# Designing a nanobody against prefoldin subunit 4

Target, prefoldin subunit 4 from Lachancea: MDLLPEGKKNTVQVLYEDQQKINEFSKLIMRKDAINQELAHYKQEKGYLDDVSLEIELIDEDEQIQYRIGEAFVFMKQSEVVEQLEKDAEALDQKIEELEDADSEISSRTSELKTVLYAKFGDNINLER

Starting nanobody, numbered sequentially along the chain: EVQLVESGGGTVQPGGSLRLSCEVSGTFSSIFFMGWDRQAPGKQRELVATILNDGGTDYADSVKGRFAISRDKDKNTVYLEMNNLKPEDTAVYYCDVFGRDDDDGILPLSWGQGTQVTVSS

A model of the two together, with the target as the first chain:
Amino acid sequence: MDLLPEGKKNTVQVLYEDQQKINEFSKLIMRKDAINQELAHYKQEKGYLDDVSLEIELIDEDEQIQYRIGEAFVFMKQSEVVEQLEKDAEALDQKIEELEDADSEISSRTSELKTVLYAKFGDNINLER
Amino acid sequence: EVQLVESGGGTVQPGGSLRLSCEVSGTFSSIFFMGWDRQAPGKQRELVATILNDGGTDYADSVKGRFAISRDKDKNTVYLEMNNLKPEDTAVYYCDVFGRDDDDGILPLSWGQGTQVTVSS
């Protein structure tokens, strides 16, 4: 993130509070990248869990299934595996929701900062990635 | 109104360890993330570590395996354990927080005045 490409003259005075807004924007963008990486991980995990749930539903409710808990395998009834998968899915959905809320609020704040900084500096600043 | 106070900086020899802490005063209904960045003389600020509201952590490649971020949710305090310190780690370290205030909704990103870490022989 830069105020100007090299070779352009900045004719707008940069105040302390302007620098603070630029710093805030940069920090928020870096944190947003971290959130999006974690979101991608959880969404992939949720997709795997949804796929496994569909496969398990085809098995008789009384049938024993070898189910992984941590690094161990445990034999469980199909009905117990379904219940555990539902709990795991709810936990993943909650984590995803919390991260999406954070991402949405960061997006809102960075959009505000972008509007204010472009209004003052115009072509003299580049906030695009 | 939010205030952040970093502490734990100092001078150590290469290979040494330090633990930074950052106390966040103020009332939050939720915290989206807390983290640390640093700025060395004549260099741009660098993201060091992030801890997200779900507890997930992320690190800059230059510190992975040497630094560990953690959070005390009850006290709104974030820590940075720094091990096997190198001269390249010399910088002012800033903590930051982004979250929701009970009264005013979303607060701007807040950060402290920083704590100096110097790694020199």

All structures and binding outcomes here are computed predictions, and none has been checked by experiment.

## Contacts across the CDR loops

Binding-wise, the S30→R variant was predicted to be improved, and it became the incumbent. Neither serine nor arginine held a steady contact from this CDR1 position, though the binder's A49 gained a backbone hydrogen bond to the target's R31. The local contacts did not explain the gain.

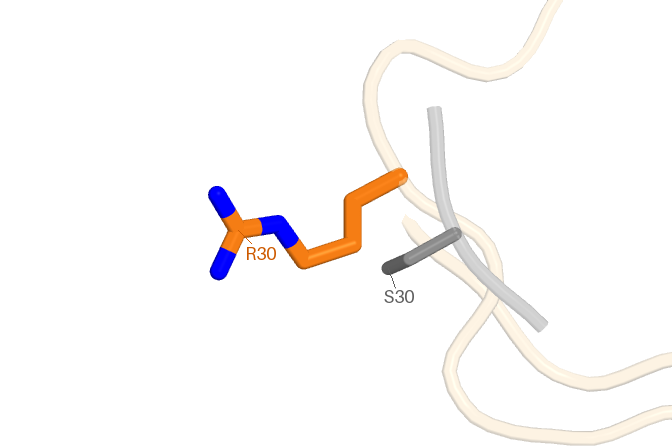
S30→R, with no target residue near enough to draw; close-ups show old side chains in gray, new ones in orange and target residues in blue. Only one of the repeated predictions is pictured each time, with dashes for its possible hydrogen bonds; the text goes by what most predictions agree on, which may be fewer bonds.

L109→G was expected to make the binder far inferior to the incumbent. This CDR3 leucine had rested against the target's E24, K27 and L28, with its backbone hydrogen-bonded to E24. With glycine, no reliable complex emerged. Losing the side chain probably removed a hydrophobic anchor and loosened the loop.

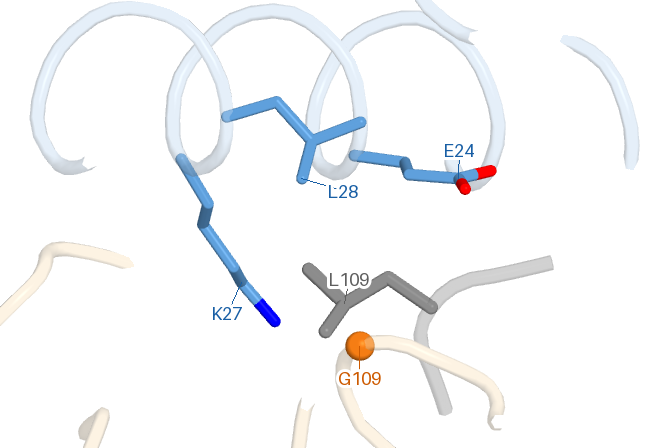
L109→G beside the target's E24, K27 and L28.

L52→Y shifted predicted binding favorably and was carried forward. In CDR2, leucine had touched the target's L99, whereas tyrosine reached both L99 and I35. The broader ring plausibly covered this hydrophobic patch better. Elsewhere, the binder's framework residues R45 and W111 picked up contacts with the target's M30 and Q20, respectively.

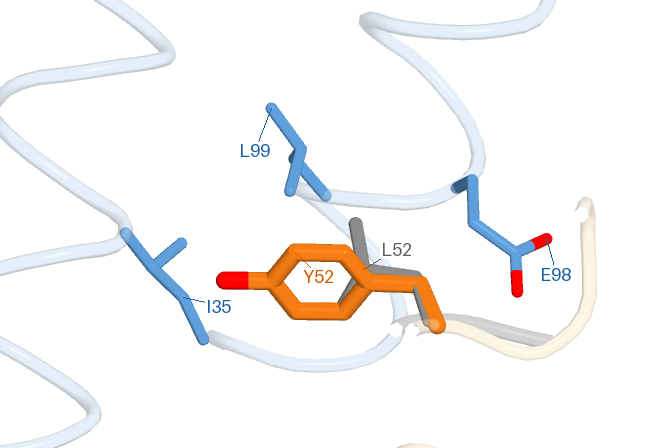
L52→Y near the target's I35, E98 and L99.

## The surface around the target's E105

Modelled binding of the I106→Y variant was severely impaired. The CDR3 isoleucine had leaned on the target's E105. Tyrosine hydrogen-bonded to that residue, including its backbone, and lay against the target's S108, R109 and E112.

Although the binder's D96 also gained a salt bridge to the target's K27, its A49 and N53 lost backbone hydrogen bonds and its P108 lost contact with the target's R109. Accommodating the ring may have cost more across the interface than it earned locally.

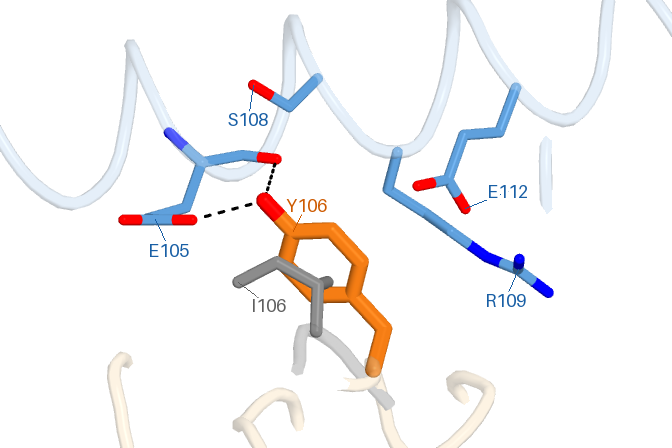
I106→Y among the target's E105, S108, R109 and E112.

F32→T/F33→I left the binder roughly on par with the incumbent in the predictions, and was not kept. In CDR1, F32 had covered the target's A102 and E105; threonine still touched A102 and hydrogen-bonded to E105. F33 had met the target's R31 and I106, while isoleucine reached only R31.

The binder's R30, which in the incumbent now paired with the target's D101, switched to E105. D96 gained the K27 salt bridge and A49 lost its hydrogen bond. New polar contacts may have offset the reduced packing.

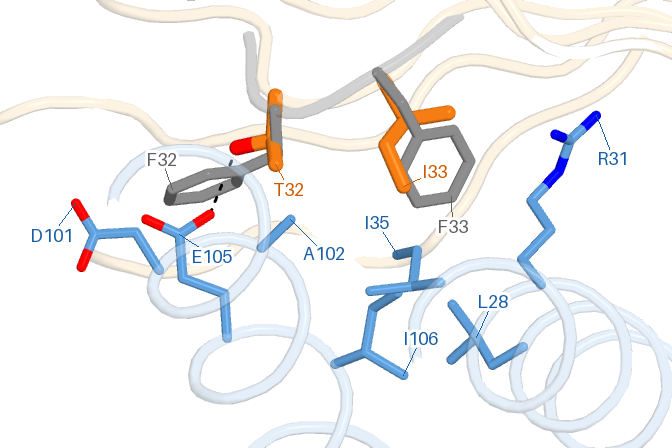
F32→T/F33→I with the target's L28, R31, I35, D101, A102, E105 and I106.

## CDR2 and CDR3 against the helices

Y52→A moved predicted binding sharply for the worse. Tyrosine had spanned the target's I35 and L99, and the alanine variant could not be placed with confidence. A methyl group was presumably too short to cover the patch.

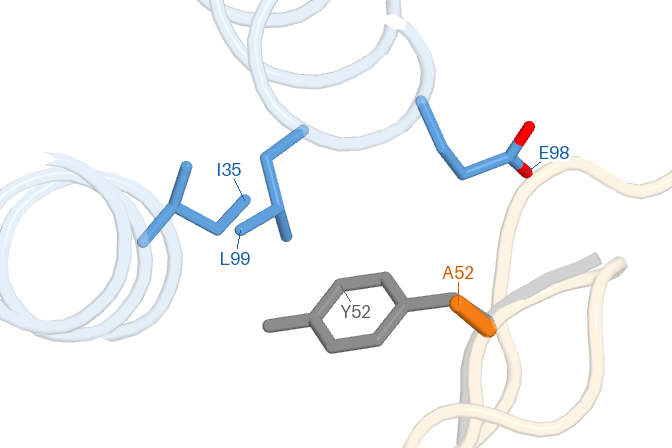
Y52→A laid onto the incumbent's pose, near the target's I35, E98 and L99.

The T50→G/I106→Y variant was also predicted to be heavily impaired, and it adopted a different pose. In CDR2, T50 had hydrogen-bonded to the target's R31, but glycine made no lasting contact. The binder's residue 106 traded the target's E105 for R109. Since I106→Y had fared badly alone, the cost of removing the threonine could not be separated out.

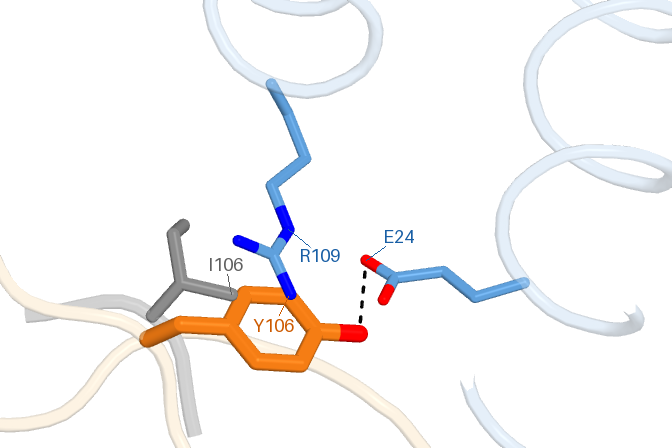
I106→Y near the target's E24 and R109, with the old binder laid onto the new pose.

Y52→E made the binder far inferior to the incumbent in the modelling, with no dependable pose. Glutamate replaced the ring on the target's I35 and L99 with a charge, close to the target's acidic E98. Together with the leucine and alanine results, this suggested a need for hydrophobic bulk.

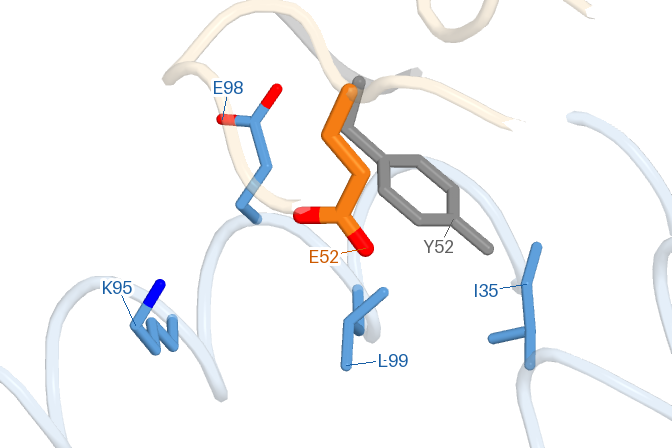
Y52→E laid onto the incumbent's pose, near the target's I35, K95, E98 and L99.

P108→V/L109→F pushed expected binding steeply downward. The CDR3 proline had sat against the target's R109 and the leucine against E24, K27 and L28, but the variant had no convincing placement. Valine may have altered the loop's shape, or phenylalanine may have fitted poorly in the leucine's place.

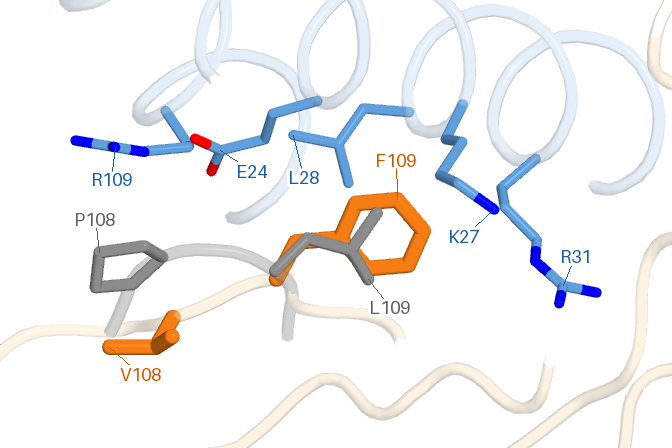
P108→V/L109→F laid onto the incumbent's pose, with the target's E24, K27, L28, R31 and R109.

## The acidic stretch and its neighbors

Predicted binding of the R30→S/P108→V variant was greatly impaired. In the incumbent, R30 formed salt bridges with the target's E98 and D101, which serine could not replace. Valine only grazed the target's E24 and R109, where proline had rested on R109. The pose shifted, the binder's A49 and N53 lost their backbone hydrogen bonds, and its I106 left the target's E105.

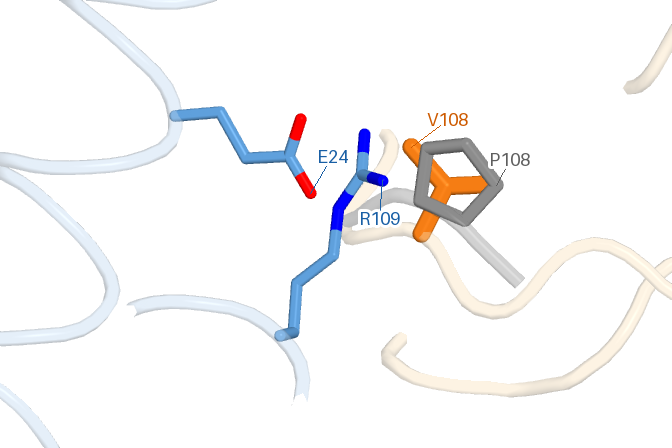
P108→V from the R30→S/P108→V variant, near the target's E24 and R109.

R30→D/P108→V likewise gave a binder predicted to be far inferior to the incumbent. Aspartate, ill suited to an acidic surface, made no steady contact, and valine again just brushed the target's E24 and R109. The pose moved, losing the binder's A49 and I106 contacts. Both R30 variants gave up the salt bridges, but their shared valine left the cause unresolved.

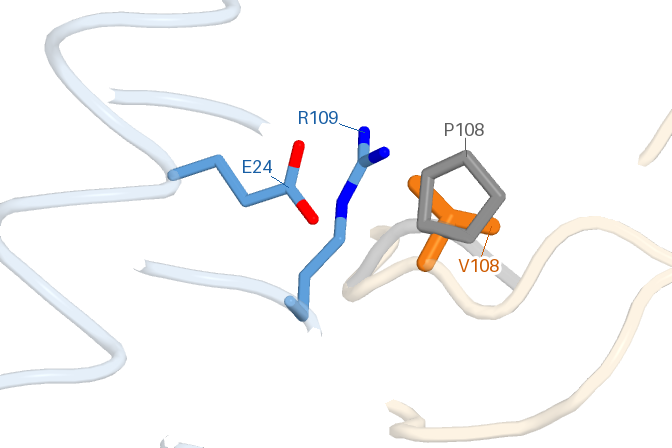
P108→V from the R30→D/P108→V variant, near the target's E24 and R109.

R100→E shifted computed binding very unfavorably. The CDR3 arginine had formed a salt bridge with the target's E105, and the variant yielded no trustworthy complex. Reversing the charge probably turned attraction into repulsion.

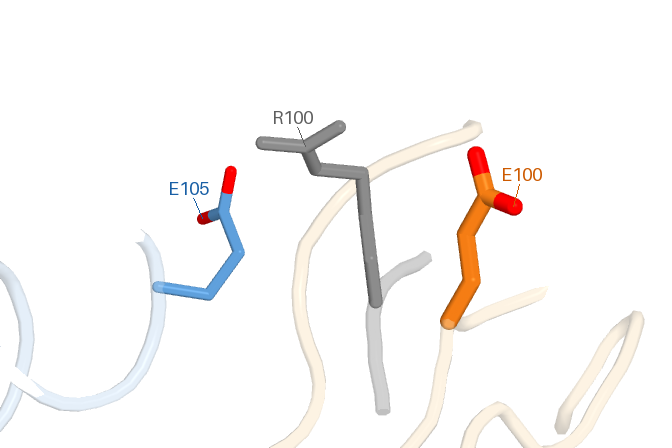
R100→E laid onto the incumbent's pose, beside the target's E105.

The F32→A/G35→S variant was predicted to be badly impaired, and its position on the target was uncertain. In CDR1, F32 had covered the target's A102 and E105, while G35 lightly touched R31. The earlier threonine variant suggested that position 32 did not strictly need a ring. Alanine may have been too small, or serine may have crowded the space at 35.

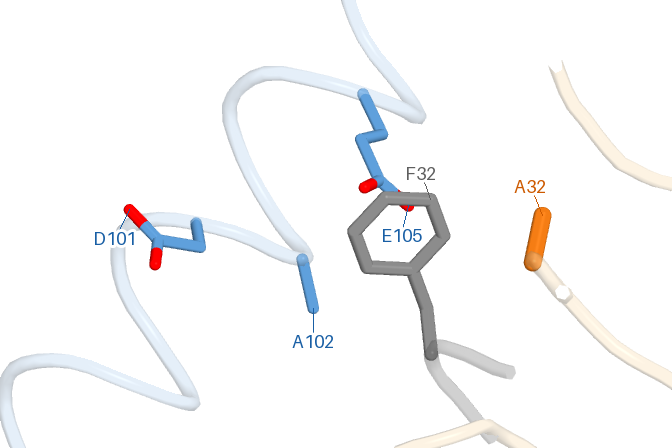
F32→A with the target's D101, A102 and E105.

## The CDR3 segment near the target's R109

L107→G/P108→D made the binder superior to the incumbent in the predictions, and both substitutions were kept. L107 had no steady contact, whereas glycine made a backbone hydrogen bond to the target's E105. Aspartate lay against the target's R109 as proline had, a compatible pairing of charges, although no salt bridge was seen.

Elsewhere, the binder's F32 reached the target's D101, F33 reached I35, and D96 paired with K27. The binder's F98 and I106 lost their respective contacts with R109 and E105. A more flexible loop may have settled better, but neither substitution was tested alone.

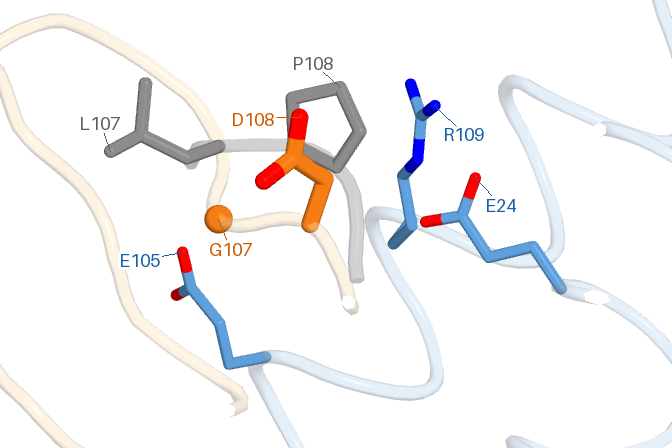
L107→G/P108→D with the target's E24, E105 and R109.

D108→Q/L109→H lowered predicted binding drastically, leaving no credible pose. Glutamine removed the negative charge beside the target's R109, and histidine put a polar ring where leucine had met E24, K27 and L28. Either could have contributed, though every variant that replaced this leucine fared very poorly.

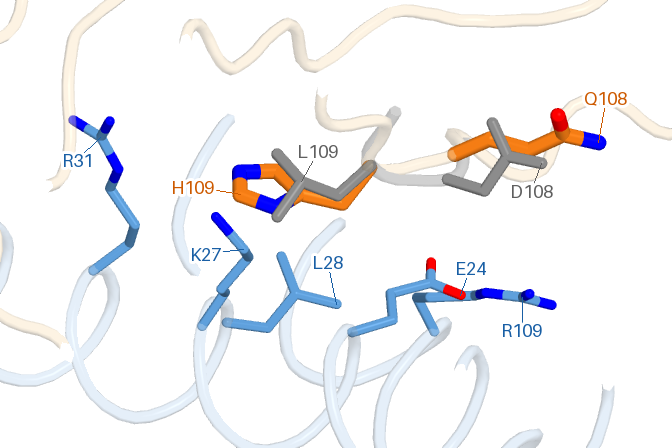
D108→Q/L109→H laid onto the incumbent's pose, with the target's E24, K27, L28, R31 and R109.

## The interface as a whole

The best design carried S30→R/L52→Y/L107→G/P108→D. It had a confidently modelled interface and was predicted to bind far better than the starting nanobody.

Final sequence: EVQLVESGGGTVQPGGSLRLSCEVSGTFSRIFFMGWDRQAPGKQRELVATIYNDGGTDYADSVKGRFAISRDKDKNTVYLEMNNLKPEDTAVYYCDVFGRDDDDGIGDLSWGQGTQVTVSS

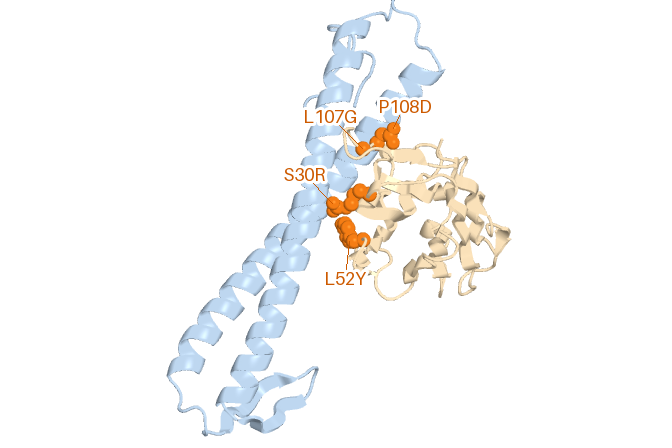
The final complex, with the target in pale blue, the binder in pale orange and side chains differing from the start as orange spheres.

The predictions favored hydrophobic side chains at two sites on this helical target: a large one at binder position 52, tyrosine being the best tried, over the target's I35 and L99, and leucine at 109 against E24, K27 and L28. They also favored arginines at binder positions 30 and 100, facing the target's acidic D101 and E105, and the pairing of G107 with D108 near its E105 and R109.

Around these, the binder's D37 and D96 paired with the target's K27, D96 and T50 engaged R31, and F33, F98 and W111 added aromatic packing. Most of these supporting residues were never varied, so their importance remained an inference.

The predictions argued against a tiny or acidic residue at binder position 52, a negative charge at 100, tyrosine at 106 and glycine at 109. Valine at 108 and rings at 109 also looked risky, although they appeared only alongside other substitutions.